Student: A tryptophan sits in a loop at this site on a Pseudomonas DUF2511 domain-containing protein. The target sequence is: MLKEMVGTGLLLAAFALVGCSGQDEGKEVSAKDFGDDWPFTVSSVQLFCEPNPPKAFMKAPDGSFYALNASAKRFAQQRGWLEVKRVLKPSRWIEGVPADYLTISQQAIELCPQS

The starting antibody Fv is: VH: EVQLQQSGPELVKPGASVKMSCKASGYYFEFYLMHWVKQKPGQGLEWIGYIDPDEGIQKYNEKFKGKATLTSDKSSSTAYMELSSLTSEDSAVYYCARGIYGAYWGQGTLVTVSA VL: DIVMTQSPATLSVTPGDRVSLSCRASQSISNNYHWYRQKSHESPRLLIKYRDQRASGIPSRFSGSGSGSDFTLSINSVEPEDVGVYYCQNGSGFRTTFGSGTKLEIK

In silico complex, binder last:
Amino acid sequence: MLKEMVGTGLLLAAFALVGCSGQDEGKEVSAKDFGDDWPFTVSSVQLFCEPNPPKAFMKAPDGSFYALNASAKRFAQQRGWLEVKRVLKPSRWIEGVPADYLTISQQAIELCPQS
Amino acid sequence: EVQLQQSGPELVKPGASVKMSCKASGYYFEFYLMHWVKQKPGQGLEWIGYIDPDEGIQKYNEKFKGKATLTSDKSSSTAYMELSSLTSEDSAVYYCARGIYGAYWGQGTLVTVSA
Amino acid sequence: DIVMTQSPATLSVTPGDRVSLSCRASQSISNNYHWYRQKSHESPRLLIKYRDQRASGIPSRFSGSGSGSDFTLSINSVEPEDVGVYYCQNGSGFRTTFGSGTKLEIK
């Protein structure tokens, strides 16, 4: 029973097991609050931070999760977090380069406890 | 608690260089941006740039490109700023501050450029 | 790129006064505006982040408001400890910039 659910239970467990962080839904940020600096192809996301070490990630409107910093990328396969480039606009400044999302990643990191 | 301890005051001659430090404690140093800010006596705050210790990436105010060089050492949780080709215009207090908004500031490093 | 214009440059007040400090950006930007107070011989201290969120430990007499390019820091009853220089900061885009400051002093 449990082996089957682990093998096929992508929907069931991943978020429930981790989701007991004691926090509300993630911090919502949207294109309207960032204007031209908004880097994503979706209009809003929810930001999260998993501590120890700080792993910045976000949830898109379709329910998919994306890793935002190097720490989160190292855990992405284990957590089921996708590569953020899938939802990045092109840079406004440099042809062929994705938009910079560093400031949004930093907002997510600030959600982690300071100590 | 989060603390940023800056190196002591510097008295230097025109044309020389100076390197100051900002030692961080109480948090995961490599996952938060470190900003540097200049304040000439009796004047306002001027953003110099930031460093991302995790990626080793810097961003500079154009005014300070070629003047300031930002580095960091993850093993000692220390950020550094080097100022080159010093003139009297570089005499100021220099602050480090953590994060995209400066919730945590160092105490400042006074640099005096005098012949 | 983005110039932050603060007004007034100096404001002389009596304790208990209700005051408003203005900050205007040279173009409309996001709500990544922050406010600081710097007392004499001290590092700046964060008061308000993201336009209207009080930082930890900041008294409720401080509030922030505004939108687009025009932002206000309000103090609904000034106390003697509020003496200092107030700076707004734009945290949007590639660069961060500070306003020129508003000096608050007691008559």
């Amino acid at each position: 029973m449990l082996k089957e659910m682990v093998g096929t239970g992508l929907l069931l467990a991943a978020f429930a097991l981790v989701g007991c962080s004691g926090q509300d839904e993630g911090k919502e940020v949207s294109a309207k609050d960032f204007g031209d600096d908004w880097p994503f192809t979706v209009s809003s996301v929810q930001l999260f931070c998993e501590p120890n070490p700080p792993k910045a990630f976000m949830k898109a409107p379709d329910g998919s999760f994306y890793a935002l910093n190097a720490s989160a990328k190292r855990f992405a396969q284990q957590r089921g977090w996708l590569e953020v480039k899938r939802v990045l606009k092109p840079s406004r400044w440099i042809e062929g380069v994705p938009a910079d999302y560093l400031t949004i990643s930093q907002q997510a990191i600030e959600l982690c406890p300071q100590s | 608690e989060v603390q940023l301890q800056q190196s002591g005051p510097e008295l230097v001659k025109p044309g020389a260089s100076v390197k100051m430090s900002c030692k961080a404690s109480g948090y995961y140093f490599e996952f938060y941006l470190m900003h540097w800010v200049k304040q000439k006596p009796g004047q306002g705050l001027e953003w110099i740039g930031y460093i991302d210790p995790d990626e080793g990436i810097q961003k500079y105010n154009e005014k300070f490109k070629g003047k300031a060089t930002l580095t960091s050492d993850k093993s000692s949780s220390t950020a550094y700023m080097e100022l080159s080709s010093l003139t009297s215009e570089d005499s100021a207090v220099y602050y480090c501050a953590r994060g995209i908004y400066g919730a945590y500031w160092g105490q400042g490093t006074l640099v005096t450029v005098s012949a | 790129d983005i110039v932050m214009t603060q007004s007034p440059a100096t404001l002389s007040v009596t304790p208990g006064d209700r005051v408003s400090l203005s900050c205007r950006a040279s173009q409309s930007i996001s709500n990544n505006y922050h406010w600081y107070r710097q007392k004499s011989h001290e590092s700046p201290r964060l008061l308000i982040k993201y336009r209207d969120q009080r930082a930890s430990g900041i008294p409720s007499r401080f509030s922030g408001s505004g939108s687009g390019s025009d932002f206000t820091l309000s103090i609904n009853s000034v106390e003697p400890e509020d003496v200092g220089v107030y700076y707004c900061q734009n945290g949007s885009g590639f660069r961060t910039t500070f306003g020129s400051g508003t000096k608050l002093e007691i008559k």

How should I read the comparisons?

Tutor: All structures and binding outcomes here are computed, and none is measured. Each design is compared with the parent, the best so far. HC and LC mark the antibody's heavy and light chains, each numbered sequentially; residues without a chain label belong to the target.

Student: HC Gly26 grazes Gln114, while HC Arg98 hydrogen-bonds to it and forms a salt bridge with Glu110. If the parent acquires HC G26E and HC R98Q, which way does binding move?

Tutor: Downward, the prediction says. No reliable pose emerges, so losing the salt bridge is only a possible cause.

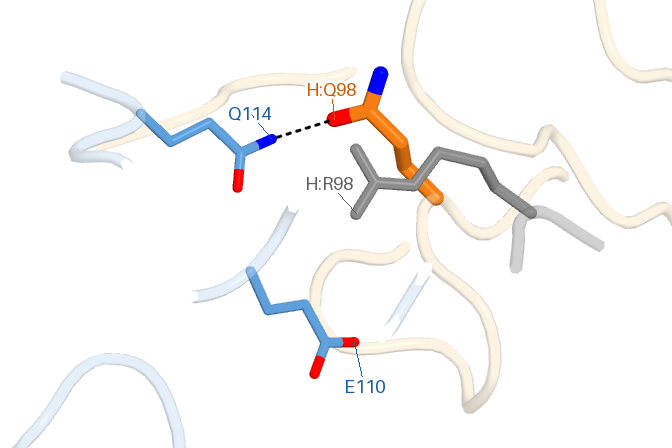
HC R98Q near Glu110 and Gln114, with the old side chain gray, the new one orange and target residues blue. The close-ups each come from a single predicted structure, whose polar contacts are dashed; the discussion ignores those that don't recur across predictions.

Student: HC Tyr101 brushes Glu110, and LC Gly93 brushes Asp37 and Thr103. Is binding lost with HC Y101K and LC G93L?

Tutor: Yes, predicted binding declines. The pose is uncertain, so contacts cannot say why.

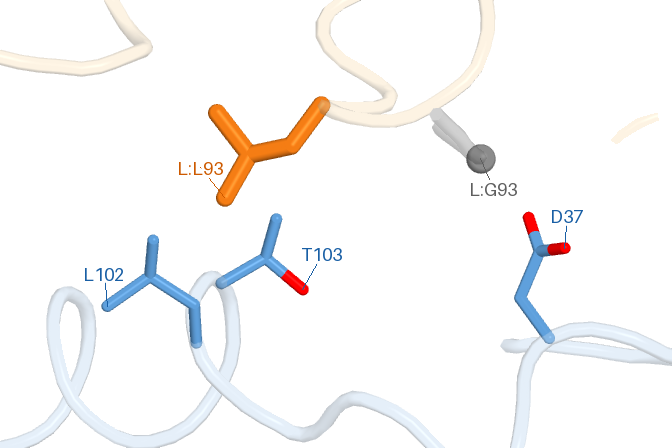
LC G93L, overlaid on the parent's pose, near Asp37, Leu102 and Thr103.

Student: HC Tyr28 lies against Asn52 and Pro54, hydrogen-bonding to the former, and LC Phe94 rests on Trp93. Would binding suffer with HC Y28L and LC F94V?

Tutor: Yes, it is expected to. There is no dependable pose, but both mutations remove aromatic rings that may supply useful packing.

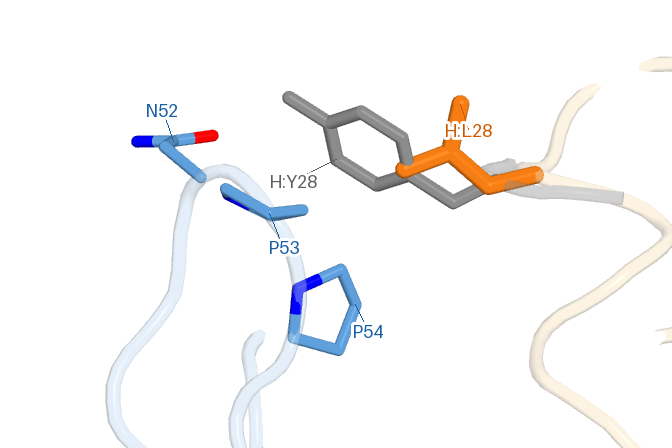
HC Y28L near Asn52, Pro53 and Pro54.

Student: In CDR-H3, HC Gly99 skims Glu110 and HC Ile100 sits against Gln106 and Gln107. Where do HC G99H and HC I100Q take binding?

Tutor: Most likely downward, with no trustworthy pose predicted. Added bulk or lost hydrophobic contact against this target helix could be responsible.

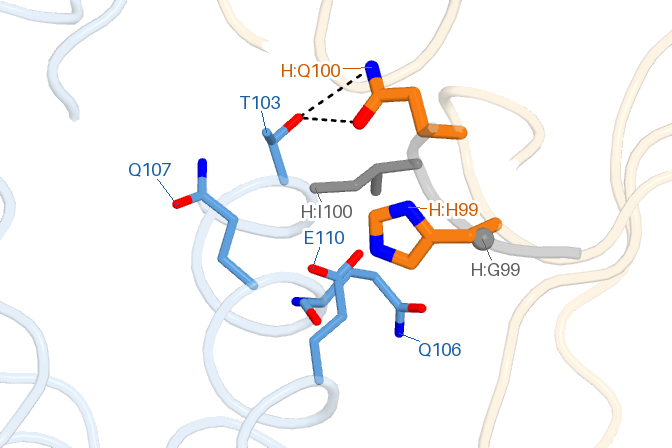
HC G99H and HC I100Q near Thr103, Gln106, Gln107 and Glu110.

Student: HC Phe31 contacts Pro53, Pro54 and Ser71, and its backbone bonds to Gln106. HC Tyr104 just reaches Gln114. Is binding lost with HC F31W and HC Y104W?

Tutor: Yes, modelled binding falls. The larger rings may not fit, though the pose is too uncertain to tell.

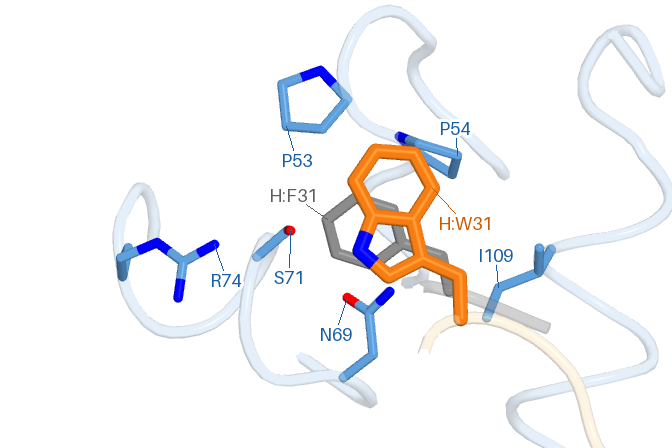
HC F31W near Pro53, Pro54, Ser71 and Arg74.

Student: Would binding suffer with HC F31L and LC F94H, replacing the rings on those prolines and Trp93, respectively?

Tutor: Yes, it suffers in the prediction. Again no pose is reliable, and neither mutation can be blamed alone.

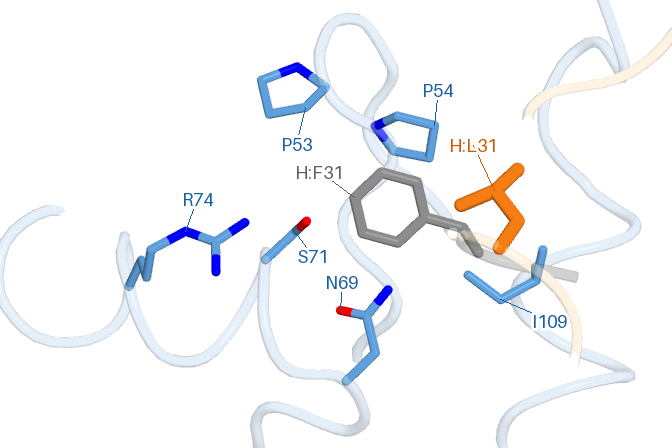
HC F31L near Pro53, Pro54, Ser71 and Arg74.

Student: Suppose HC F31E replaces that ring by the prolines, and HC Y101T the tyrosine brushing Glu110. Which way does binding go?

Tutor: Upward, by prediction, making this the parent. HC Glu31 keeps the Pro54 contact and backbone bond, adding hydrogen bonds to Asn69 and Ser71 and a salt bridge with Arg74. HC Thr101 only brushes Glu110. A carboxylate plausibly suits this polar patch, offsetting the loss of HC Tyr28's bond to Asn52 and HC Arg98's salt bridge, though either mutation may contribute.

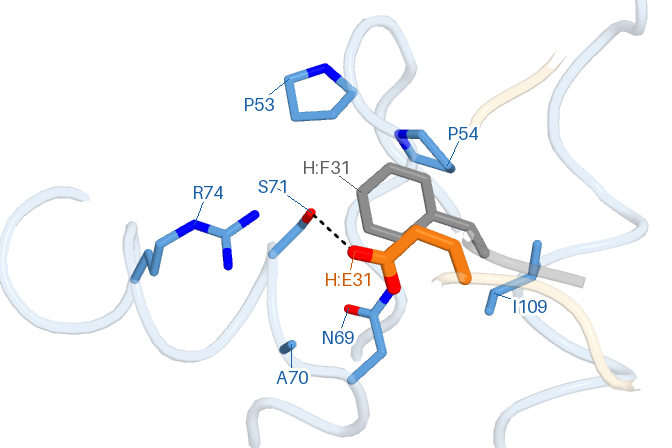
HC F31E near Pro54, Asn69, Ser71 and Arg74.

Student: HC Leu33 touches Leu102 and Gln106, with a backbone bond to the latter, while LC Asn32 hardly reaches Gln107. Is binding lost with HC L33I and LC N32Y?

Tutor: No, predicted binding is gained, and both carry forward. HC Ile33 keeps the packing without the bond. LC Tyr32 lies against Phe34, Thr103 and Gln107, hydrogen-bonding to the last. LC Tyr50 also gains packing and a bond with Glu110, and LC Arg95 meets Trp93. The new ring may fill space that asparagine leaves empty.

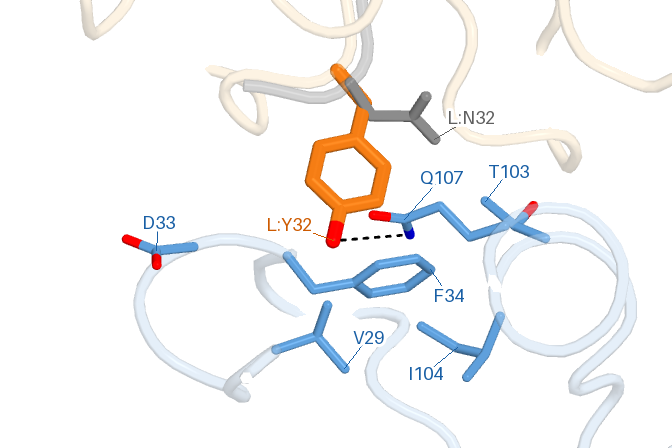
LC N32Y near Phe34, Thr103 and Gln107, with the old binder overlaid on the new pose.

Student: Would binding suffer with LC Y32G and LC Y50Q, replacing the tyrosines bonded to Gln107 and Glu110?

Tutor: Yes, severely, in the prediction. LC Gly32 has no stable contact, LC Gln50 only grazes Lys27 and Gln107, and LC Arg95 leaves Trp93. The two rings together probably support this side of the interface.

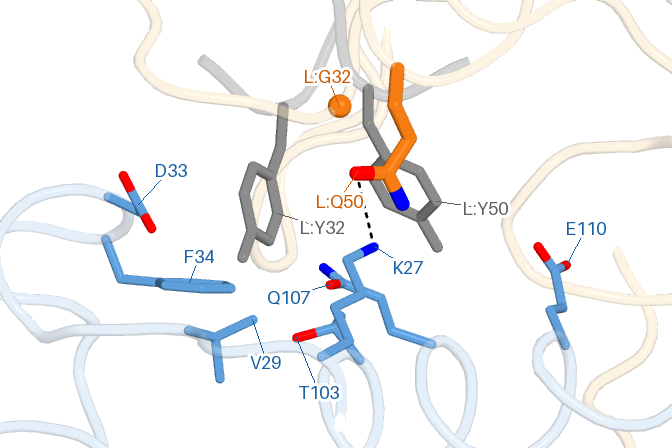
LC Y32G and LC Y50Q near Lys27, Phe34, Gln107 and Glu110.

Student: HC Arg98 now just skims Gln114, and LC Ser92's backbone bonds to Thr103. Where does binding move with HC R98L and LC S92T?

Tutor: A steep fall is expected. HC Leu98 makes no lasting contact, LC Thr92 merely brushes Phe34 and Thr103, and LC Arg95 loses Trp93. Threonine's branch might shift the loop, or the replaced arginine might matter beyond its contacts.

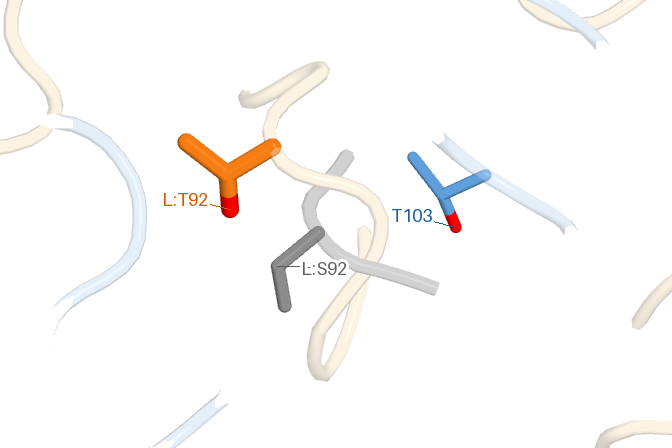
LC S92T near Thr103.

Student: HC Asp54 grazes Ala70, and LC Gly93 grazes Thr103. Is binding lost with HC D54Q and LC G93N?

Tutor: No, a large gain is predicted, and this becomes the parent. HC Gln54 packs against Ala70, while LC Asn93 meets Phe34 and hydrogen-bonds to Thr103. New bonds join LC Asn31 to Asp33 and LC Gln53 to Lys27, although LC Tyr50's packing on Glu110 and LC Arg95's on Trp93 disappear. Longer, neutral polar side chains seem to close gaps on both sides.

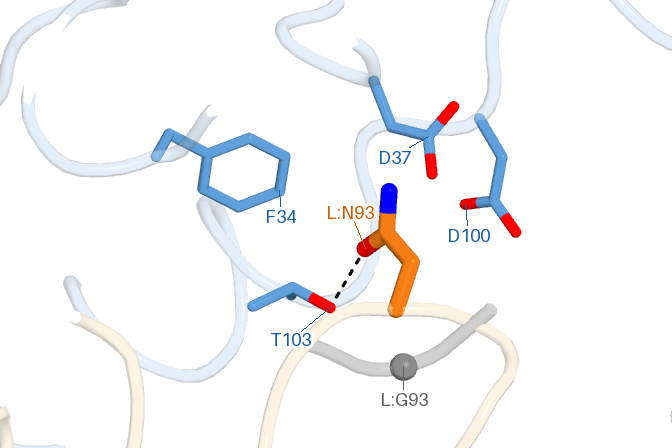
LC G93N near Phe34, Asp37, Asp100 and Thr103.

Student: LC Asn31 bonds to Asp33 through both backbone and side chain. LC Tyr50 touches Gln107 and bonds to Glu110. Would binding suffer with LC N31S and LC Y50H?

Tutor: Yes, computed binding drops sharply. LC Ser31 has no steady contact, LC His50 only skims Lys27 and Glu110, and LC Ser30 releases Phe34. Both replacements may be too short to keep the bonds.

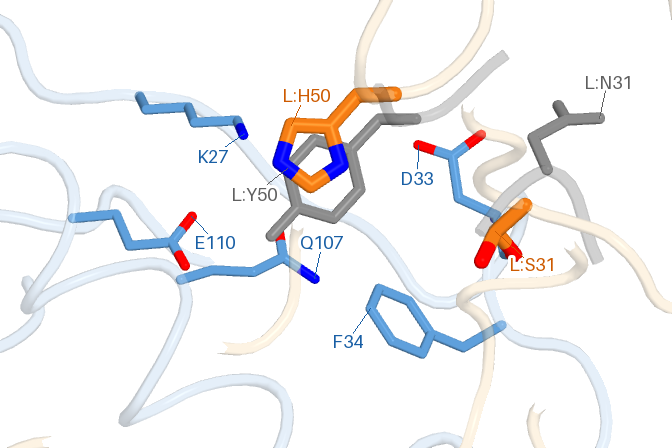
LC N31S and LC Y50H near Lys27, Asp33, Gln107 and Glu110.

Student: HC Glu31 bonds to Asn69, Ser71 and Gln106, and HC Ile100 now rests on Thr103 and Gln106. Which way do HC E31K and HC I100Q send binding?

Tutor: Far downward, in the prediction, with no credible pose. Arg74 may repel the lysine. Both designs containing HC I100Q fare worse, but neither isolates it.

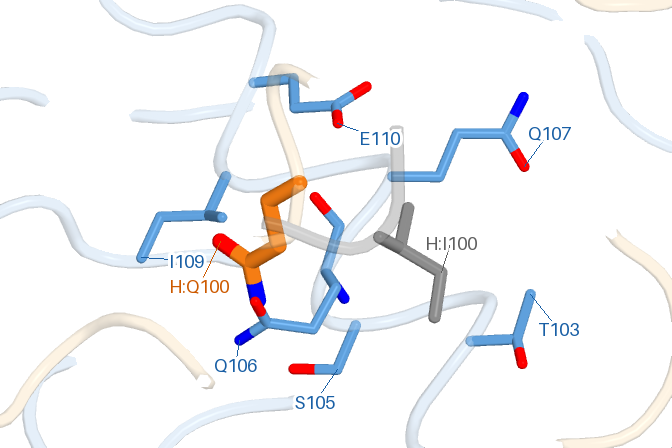
HC I100Q, overlaid on the parent's pose, near Thr103, Gln106 and Gln107.

Student: LC Ser30 touches Phe34 and bonds to its backbone, while LC Tyr50 holds Gln107 and Glu110. Is binding lost with LC S30D and LC Y50K?

Tutor: Yes, predicted binding declines greatly. LC Asp30 only grazes Asp33, LC Lys50 finds no stable partner, and LC Asn31 loses its backbone bond. New HC contacts with Leu102 and Ala70 don't compensate. Asp33 may repel the added acid, and lysine seems a poor substitute for the ring.

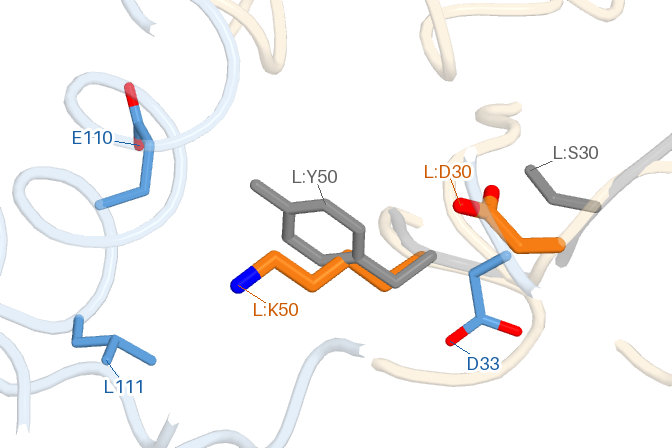
LC S30D and LC Y50K near Asp33 and Glu110, with the old binder overlaid on the new pose.

Student: Besides its bonds, HC Glu31 contacts Pro54 and Ile109, and HC Tyr32 also rests on Ile109. Would binding suffer with HC E31D and HC Y32R?

Tutor: Yes, a large loss is predicted. HC Asp31 keeps only Pro54 and Ser71, while HC Arg32 retains Ile109 and bonds to Gln114. LC bonds to the backbones of Asp33 and Phe34 also vanish, suggesting a shift across the interface.

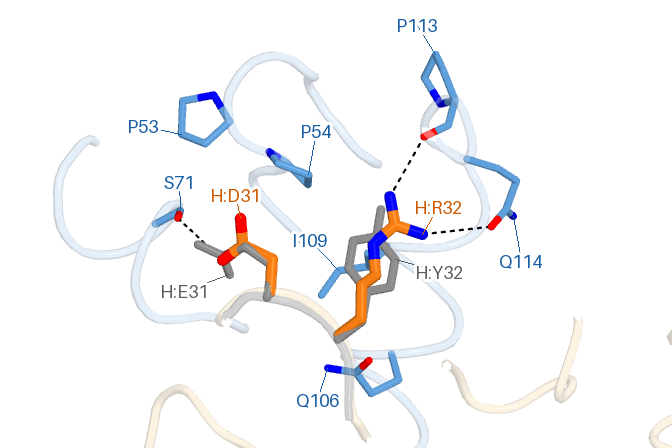
HC E31D and HC Y32R near Pro54, Ser71, Ile109 and Gln114.

Student: HC Gln54 lies on Ala70, and HC Arg98 bonds to Gln114 in this parent. Where does binding go with HC Q54Y and HC R98K?

Tutor: Probably nowhere; the prediction is about level, so the parent stays. HC Tyr54 still covers Ala70, and HC Lys98 only brushes Gln114. LC Gln53's bond to Lys27 and LC Asn93's packing on Phe34 go too, so these contacts may be dispensable or compensated.

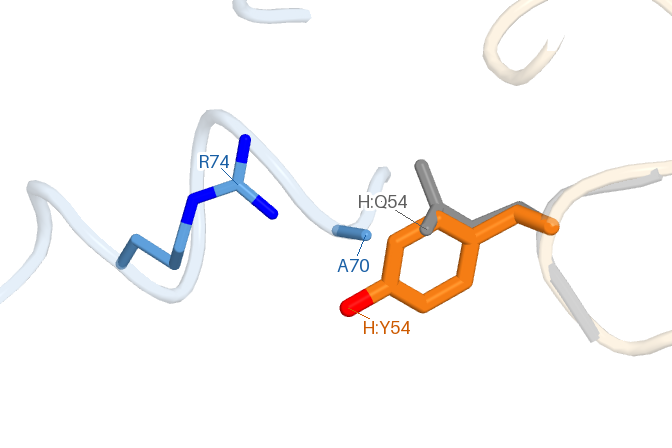
HC Q54Y near Ala70 and Arg74.

Student: HC Glu31's side chain bonds to Asn69 and Ser71. LC Tyr32 touches Asp33, Phe34 and Thr103 and bonds to Gln107. Is binding lost with HC E31D and LC Y32F?

Tutor: Yes, modelled binding falls steeply, despite a new salt bridge from HC Glu30 to Arg74. HC Asp31 keeps the bonds but loses Ile109. LC Phe32 loses Asp33 and the Gln107 bond, and LC Asn31's side chain releases Asp33. Glutamate's reach, tyrosine's hydroxyl or both may matter.

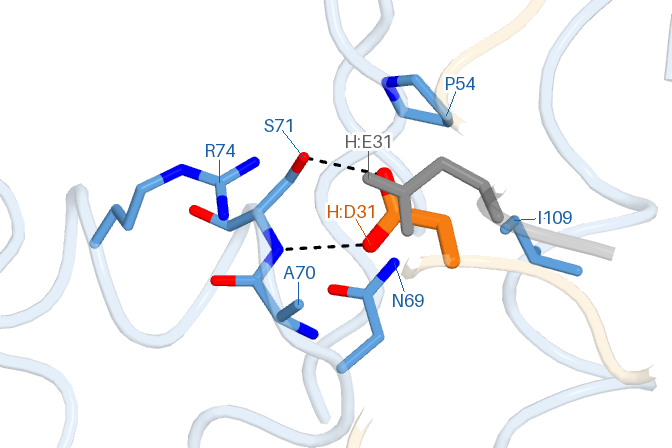
HC E31D near Pro54, Asn69, Ser71, Arg74 and Ile109.

Student: Which design is best overall?

Tutor: The one carrying HC F31E, L33I, D54Q and Y101T with LC N32Y and G93N. It is predicted to bind far better than the start, with a confidently modelled interface: VH: EVQLQQSGPELVKPGASVKMSCKASGYYFEEYIMHWVKQKPGQGLEWIGYIDPQEGIQKYNEKFKGKATLTSDKSSSTAYMELSSLTSEDSAVYYCARGITGAYWGQGTLVTVSA VL: DIVMTQSPATLSVTPGDRVSLSCRASQSISNYYHWYRQKSHESPRLLIKYRDQRASGIPSRFSGSGSGSDFTLSINSVEPEDVGVYYCQNGSNFRTTFGSGTKLEIK

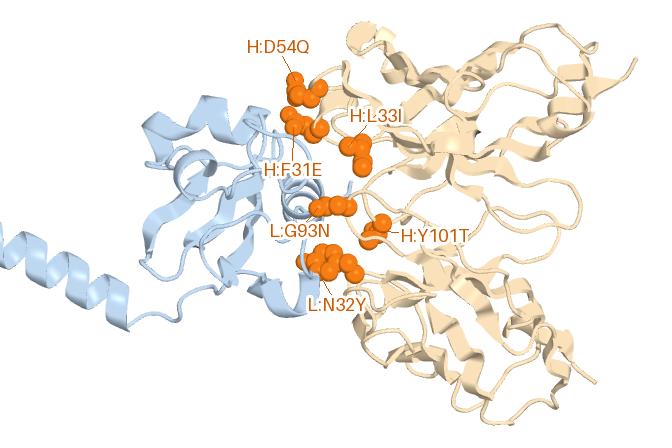
The final complex, with the target pale blue, the binder pale orange and side chains that differ from the start as orange spheres.

Student: What does this target want from a binder?

Tutor: The mutations come in pairs, so preferences at single positions are inferred. The predictions favor HC Glu31, long enough to touch Ile109 while bonding to Asn69 and Ser71. Along the helix from Leu102 to Glu110, they favor hydrophobic HC Ile33 and HC Ile100, a small hydroxyl side chain at HC Thr101, which bonds to Glu110 in the best design, and LC Tyr32 and LC Tyr50, which both pack and hydrogen-bond.

Neutral polar LC Ser30, LC Asn31 and LC Asn93 suit the patch around Asp33, Phe34 and Thr103. Aromatic HC Tyr28 and LC Phe94 cover the prolines and Trp93, and HC position 54 appears to accept glutamine or tyrosine against Ala70.

The predictions argue against shortening HC Glu31 or reversing its charge, replacing those LC tyrosines, putting an acid beside Asp33, making HC Ile100 polar, or removing the positive charge at HC position 98.